Our target is thioredoxin from Halobacteria, with this sequence: MSESEFVTDEPIHVESVEHFQELVDRDGVVLVDFYADWCGPCKMLEPIVENIAADTDAVVLKVDTEELGQLSAAYQVQSIPNVVFFADGEPKKRVVGMRGEEVLRSVVEELSS

We start from this antibody Fv, with VH and VL each numbered sequentially: VH: QVQLQESGPGLVKPSETLSLTCTVSGKSVSLFHWHWVRQAPGKGLEWLGVIFPNARTTYNTPFTSRLTISVDTSKNQFSLKLSSVTAADTAVYYCARIKVYRDPHWGQGTLVTVSS VL: EIVLTQSPDFQSVTPKEKVTITCRASQSVSSWLHWYQQKPDQSPKLLIKHASYLASGIPSRFSGSGSGTDFTLTINSLEAEDAATYYCQQLYSFPYTFGQGTKLEIK

Computed backbone of the complex, before any changes:
Amino acid sequence: MSESEFVTDEPIHVESVEHFQELVDRDGVVLVDFYADWCGPCKMLEPIVENIAADTDAVVLKVDTEELGQLSAAYQVQSIPNVVFFADGEPKKRVVGMRGEEVLRSVVEELSS
Amino acid sequence: QVQLQESGPGLVKPSETLSLTCTVSGKSVSLFHWHWVRQAPGKGLEWLGVIFPNARTTYNTPFTSRLTISVDTSKNQFSLKLSSVTAADTAVYYCARIKVYRDPHWGQGTLVTVSS
Amino acid sequence: EIVLTQSPDFQSVTPKEKVTITCRASQSVSSWLHWYQQKPDQSPKLLIKHASYLASGIPSRFSGSGSGTDFTLTINSLEAEDAATYYCQQLYSFPYTFGQGTKLEIK
Repeated sequence: MSESEFVTDEPIHVESVEHFQELVDRDGVVLVDFYADWCGPCKMLEPIVENIAADTDAVVLKVDTEELGQLSAAYQVQSIPNVVFFADGEPKKRVVGMRGEEVLRSVVEELSS
Repeated sequence: QVQLQESGPGLVKPSETLSLTCTVSGKSVSLFHWHWVRQAPGKGLEWLGVIFPNARTTYNTPFTSRLTISVDTSKNQFSLKLSSVTAADTAVYYCARIKVYRDPHWGQGTLVTVSS
Repeated sequence: EIVLTQSPDFQSVTPKEKVTITCRASQSVSSWLHWYQQKPDQSPKLLIKHASYLASGIPSRFSGSGSGTDFTLTINSLEAEDAATYYCQQLYSFPYTFGQGTKLEIK
């Protein structure tokens, strides 16, 4: 049942709190995109995080705040879109609101070194 | 594991109020957004509206004066009321949970006929 | 409101052939588009979500493609059980809207 051989060039849609914990507890950068289906700026961020998943070694997670409200609470997500960056299993940076691809990529590059 | 089931009268007289209830199993009705969709006989699908966890609603434009969607948390249900009905409101009515990345769940649908 | 126009309205097709159904949006819906199959007296059944993702339990002969305004549902090697009406739905903005439907018959 391990996801250790999991290599993805697409965002991963988180199914449960346990699934989330397994995915963020890894070496390297994990970008977590907290979103909702009805959130306009979240829709515009979608292709940006897809590009990051395809073009970088970062693991990109999508967390539906409607399905997984307890994750939103745990990471104090008070507005969306909200992007939390993990490095080596620990949250390191947060970007709130709609931002350009270059901003998100620069955080990934910074945390990858 | 979400299941949705429509219930209500199959026959409604013109000018009266059509009232339907959707019973939700497997999820709390108060935590998600829920939709109503209808389909007139031989016609396409028509989205009616949505209710959000904070009880806000958004209705399709032709229905804004006649449609009310509401939630009853004690029964884990959400409801549709459509006032001043005519024969044009004869349709199969579906309740649904519609998501972008998750498979949606639709009720079986219930036919409501508007006739004297 | 975003109008979705499907083509064709109706098609009679031979089993084992490839079928293509198109859906064109009056303005961009990004990839926020679903495809449904509906048989008589049944609720709509999801085939494709978010333009190109196959729904649970749907045979791999169904596929979807496109983004923005132009979308395609493809059925590779049509089966007799695929006789139905097919609808696209945009979820980009309220009111959510559906295409007018495409009816497939097997002959």

All the structures and binding effects we discuss are computed, and none is measured.

The first candidate mutates VH Phe52 to Tyr, in CDR-H2, and predicted binding is reduced. The phenylalanine rests against the target's Trp38, a loop residue. With tyrosine, the antibody cannot be placed reliably, so we can only suspect that the added hydroxyl is unwelcome at this hydrophobic contact. The starting design remains the baseline.

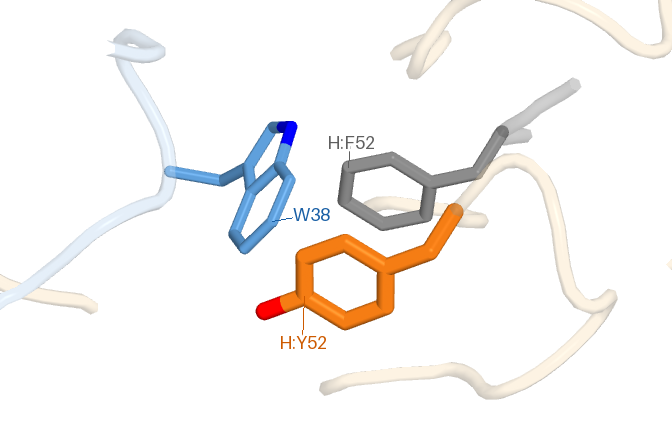
VH Phe52 to Tyr beside target Trp38, with the old side chain in gray, the new one in orange and the target residue in blue. Throughout, dashed lines are the polar contacts of just the one model drawn; the description keeps to bonds found in a majority of the models.

Now take VH Phe52 to Leu. This candidate is a better predicted binder and becomes the baseline. Leucine still lies against target Trp38, although VL Trp32 stops packing against target Asp37, as does VL Tyr92 against target Lys43. Perhaps a smaller, more flexible hydrophobic side chain fits the indole more comfortably.

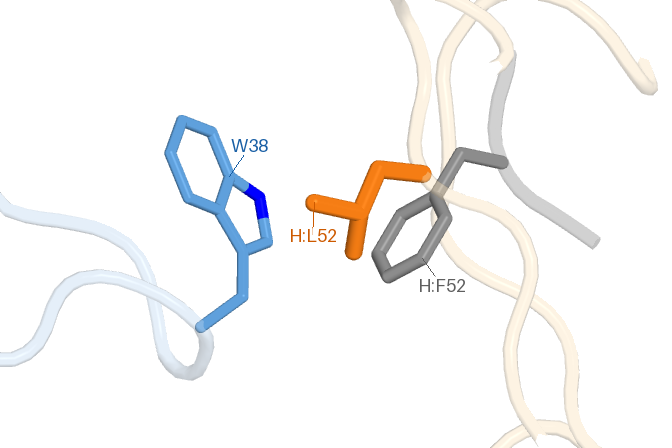
VH Phe52 to Leu beside target Trp38.

In CDR-H1, VH Phe32 to Leu is predicted to be neutral. The ring spans the target's Glu66 and Glu67, whereas leucine reaches only Glu66. Elsewhere, VH Pro53 meets target Trp38 and VH Arg97 gains a salt bridge to Glu66, while VH Arg102 loses its bridge to Glu67. These changes may cancel out, and we keep the phenylalanine.

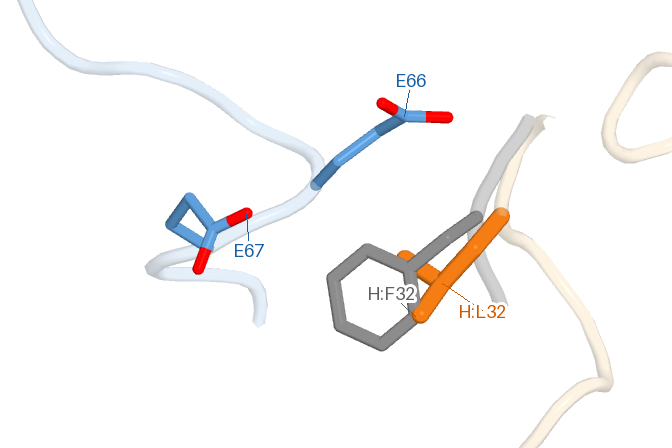
VH Phe32 to Leu, with target Glu66 and Glu67.

What about VH Arg102 to Lys, in CDR-H3? Predicted binding is essentially unchanged, so the baseline stays. Arginine hydrogen-bonds to the backbone of target Val14 and forms a salt bridge with target Glu67. Lysine retains only the packing against Glu67, and VH His33 also stops packing against target Glu66. Apparently this arginine's polar contacts are dispensable here.

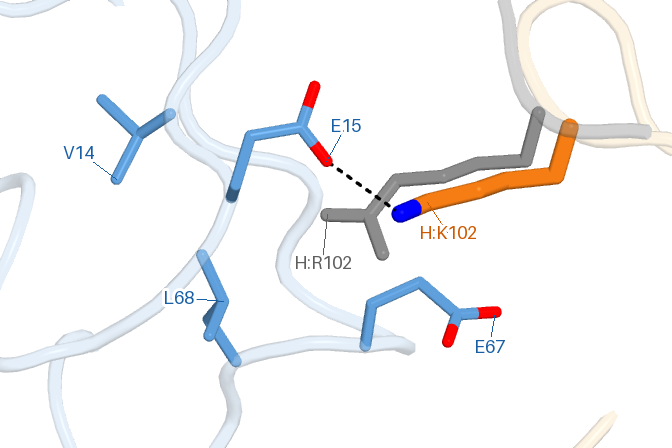
VH Arg102 to Lys, with target Val14, Glu15, Glu67 and Leu68.

Crossing to CDR-L3, we have VL Leu91 to Gln, and the predicted effect is strongly negative. Leucine hydrogen-bonds to Lys43, on a target helix, through its backbone. Glutamine could in principle do the same, yet it yields no dependable binding geometry. The contact alone doesn't explain that, though the leucine side chain may help shape the loop. Leucine stays.

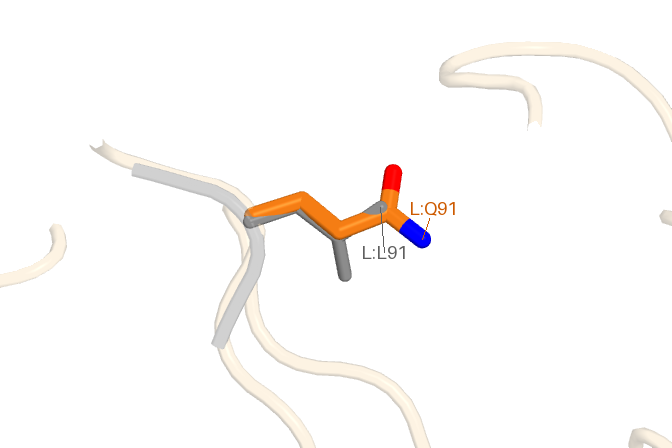
VL Leu91 to Gln, with the candidate superimposed on the baseline pose.

Back in CDR-H1, VH Phe32 to Ala leaves predicted binding about the same. Alanine gives up the ring's packing on target Glu66 and Glu67 and merely grazes Glu66. Meanwhile VH Arg97 picks up a salt bridge to Glu66, and VL Trp32 regains target Asp37. A large side chain seems unnecessary here, but the mutation is not carried forward.

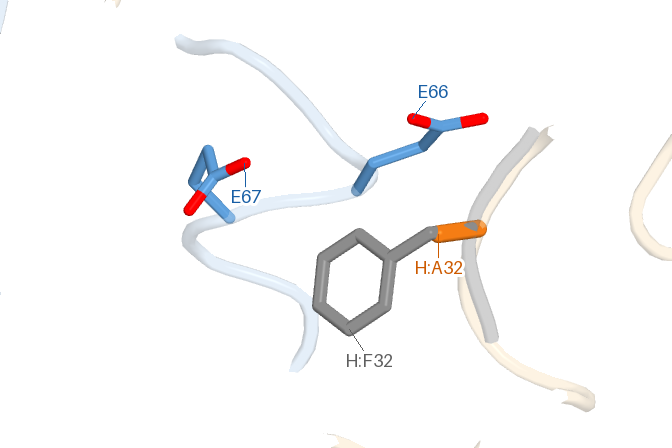
VH Phe32 to Ala, with target Glu66 and Glu67.

The next candidate pairs VH Arg97 to Ala, in CDR-H3, with VL Leu91 to Thr. It is a far poorer predicted binder, and we set it aside. In the baseline, the arginine forms a salt bridge with target Glu67 and the leucine's backbone bonds to target Lys43. The candidate has no trustworthy pose to inspect. Removing a positive charge beside an acidic loop could hurt, as could replacing that leucine, and we cannot separate the two.

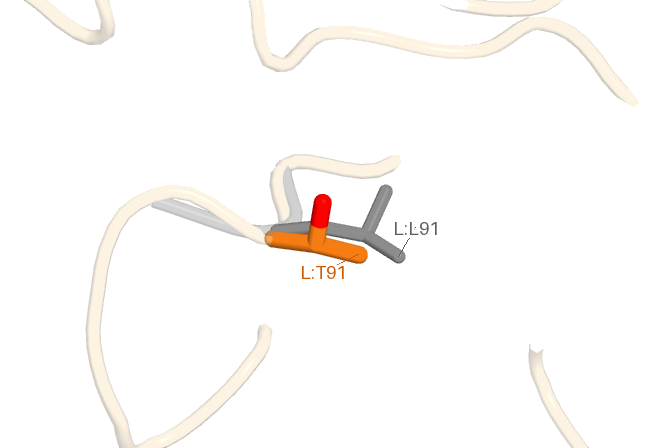
VL Leu91 to Thr, with the candidate superimposed on the baseline pose.

Consider VL Tyr96 to His, in CDR-L3, which is predicted to be deleterious. Tyrosine hydrogen-bonds to target Lys43, while histidine makes no lasting contact with the target, plausibly because it is too short. VH Lys27 also loses its salt bridge to target Glu67, although VL Trp32 regains packing on target Asp37. We keep the tyrosine.

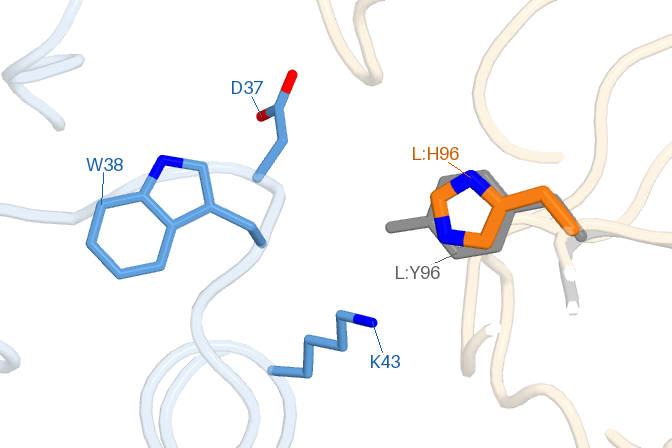
VL Tyr96 to His, with target Asp37, Trp38 and Lys43.

Now we combine VH His33 to Ser, in CDR-H1, with VL Trp32 to Asp, in CDR-L1. Predicted binding is greatly improved, and both mutations enter the baseline. Serine gives up histidine's packing on target Trp38 and Glu66 but preserves the backbone and side-chain hydrogen bonds to Glu66. In VL, tryptophan lies against target Lys43 and Glu46 and hydrogen-bonds to the latter. Aspartate instead forms a salt bridge with Lys43, at the price of a like charge near Glu46.

The neighbours adjust as well. VL Tyr92 trades its backbone hydrogen bond to Lys43 for packing, VL His50 loses its hydrogen bond to Glu46, and VH Lys27 loses its bridge to target Glu67. The gain could come from the compact serine, the new charge pair or both, since the mutations arrive together.

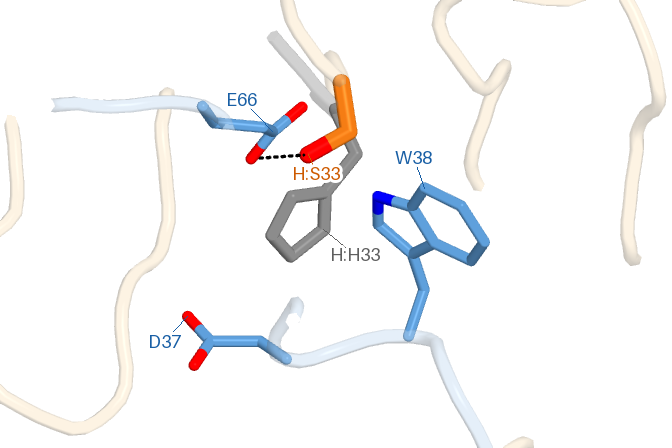
VH His33 to Ser, with target Asp37, Trp38 and Glu66.

On that baseline, VH Phe32 to Asn together with VL Leu91 to Glu is predicted to be strongly deleterious, and neither is kept. Beforehand, the phenylalanine leans on target Glu66 and the leucine's backbone bonds to target Lys43. Afterwards, the placement is too uncertain to read. You might expect glutamate to suit a nearby lysine, but every candidate replacing VL Leu91 has fared badly. That makes it the likelier culprit, without clearing the asparagine.

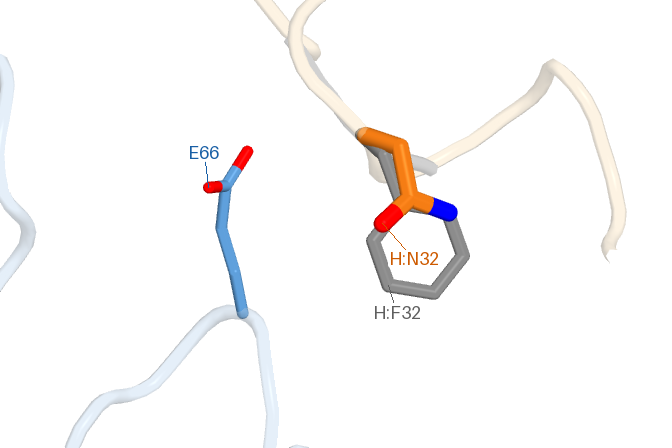
VH Phe32 to Asn near target Glu66, with the candidate superimposed on the baseline pose.

With VH Ile98 to Leu, in CDR-H3, the predicted effect is neutral. Either side chain only brushes target Asp37, so exchanging these isomers probably changes little that the target encounters. The baseline stands.

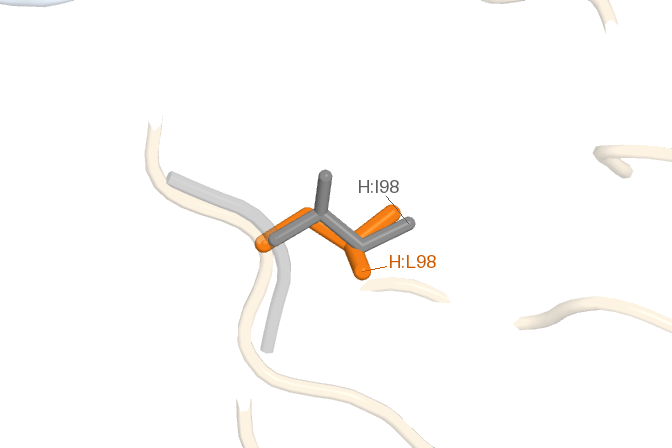
Close-up of VH Ile98 to Leu.

Next come VH Ser33 to Arg and, in CDR-H3, VH Tyr101 to Asp. Predicted binding is sharply reduced, so we keep neither. In the baseline, serine hydrogen-bonds to target Glu66 and tyrosine nestles against target His13 and Tyr35. The candidate docks differently. Its arginine pairs with target Asp27 and makes a backbone hydrogen bond to target Asp57, while its aspartate contacts target Met1 and Val7 and pairs with target Arg26. New salt bridges need not mean progress: these probably reflect a lost fit at the original site, which either mutation could cause.

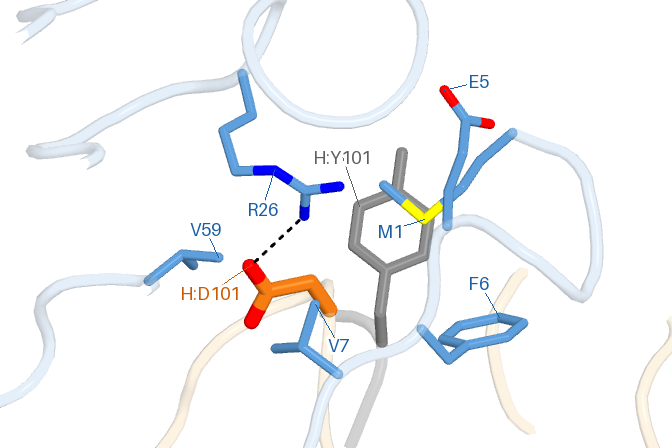
VH Tyr101 to Asp near target Met1, Val7 and Arg26, with the baseline binder superimposed on the candidate's pose.

Take VH Lys99 to Arg, in CDR-H3, along with VL Asp32 to Arg. This is a much poorer predicted binder, and the baseline holds. Lysine forms salt bridges with target Asp37, Asp64 and Glu66, whereas its replacement pairs only with target Glu67. The VL arginine forfeits the salt bridge to target Lys43, instead packing against it, pairing with target Glu46 and bonding to the backbone of Asp37. The backbone hydrogen bond to Lys43 passes from VL Leu91 to VL Tyr92. Losing lysine's fit in the acidic cluster is a plausible cause, though it is not tested alone.

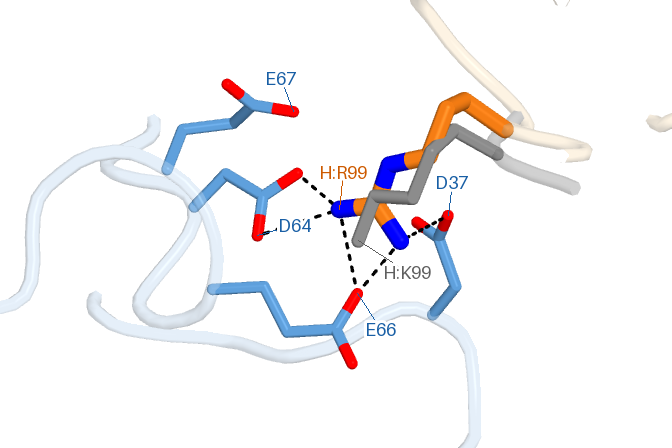
VH Lys99 to Arg, with target Asp37, Asp64, Glu66 and Glu67.

And VL Asp32 to Tyr, by itself? Predicted binding is about unchanged, and aspartate stays. Tyrosine replaces the salt bridge to target Lys43 with packing, and the like-charge approach to target Glu46 with a hydrogen bond. VH Lys99 gains a bridge to target Glu67, and the backbone bond to Lys43 again moves from VL Leu91 to VL Tyr92. So a negative charge does not appear essential here.

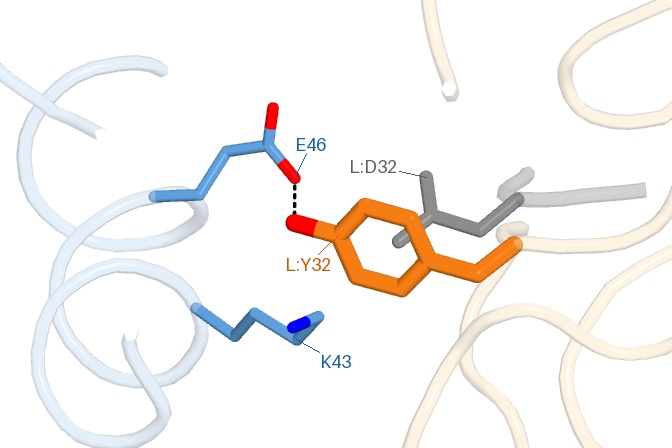
VL Asp32 to Tyr, with target Lys43 and Glu46.

We return to VH Phe32 to Leu, on the current baseline. It is predicted to be beneficial, and we adopt it. Both side chains rest on target Glu66, but with leucine, VH Pro53 meets target Trp38, VH Arg97 bridges to Glu66, and VH Lys27 recovers target Glu67. Why was it neutral earlier? One reading is that it then cost contacts with Glu67, whereas now it adds to them.

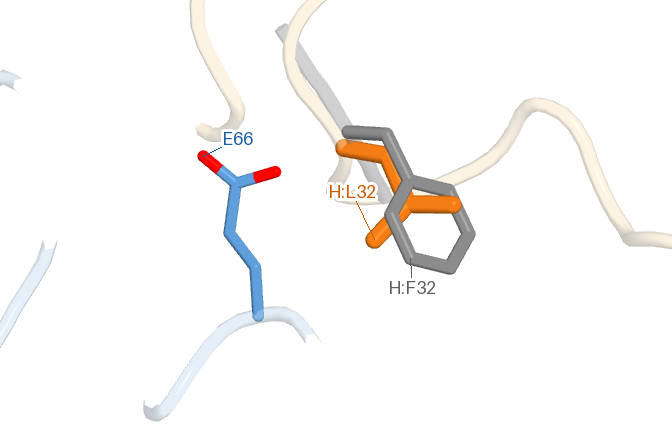
VH Phe32 to Leu beside target Glu66.

That candidate is the best overall, and a far better predicted binder than the start. It carries VH Phe32 to Leu, VH His33 to Ser, VH Phe52 to Leu and VL Trp32 to Asp.

Here is its sequence: VH: QVQLQESGPGLVKPSETLSLTCTVSGKSVSLLSWHWVRQAPGKGLEWLGVILPNARTTYNTPFTSRLTISVDTSKNQFSLKLSSVTAADTAVYYCARIKVYRDPHWGQGTLVTVSS VL: EIVLTQSPDFQSVTPKEKVTITCRASQSVSSDLHWYQQKPDQSPKLLIKHASYLASGIPSRFSGSGSGTDFTLTINSLEAEDAATYYCQQLYSFPYTFGQGTKLEIK

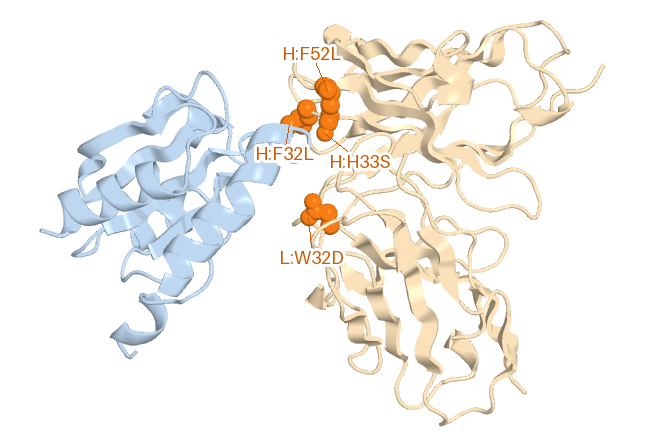
The final complex, with the target in pale blue, the binder in pale orange and the side chains that differ from the start as orange spheres.

So what does this target want? The predictions favor positive charge facing its acidic loop residues Asp37, Asp64, Glu66 and Glu67. VH Lys99 sits at the centre, supported by VH Arg97, VH Lys27 and either arginine or lysine at VH 102. They favor leucine at VH 52 against target Trp38 and, beside target Glu66, leucine at VH 32 in the company of a small hydrogen-bonding residue, serine, at VH 33. VH Val100 holds target Asp37, and the aromatic VH Tyr101 covers target His13 and Tyr35. Around target Lys43, they favor keeping VL Leu91 and VL Tyr96, with aspartate or tyrosine at VL 32.

They disfavor tyrosine at VH 52, histidine at VL 96 and polar replacements for VL Leu91. They also suggest caution in replacing VH Arg97, Lys99 or Tyr101, or in putting arginine at VH 33 or VL 32, although that evidence comes only from paired mutations.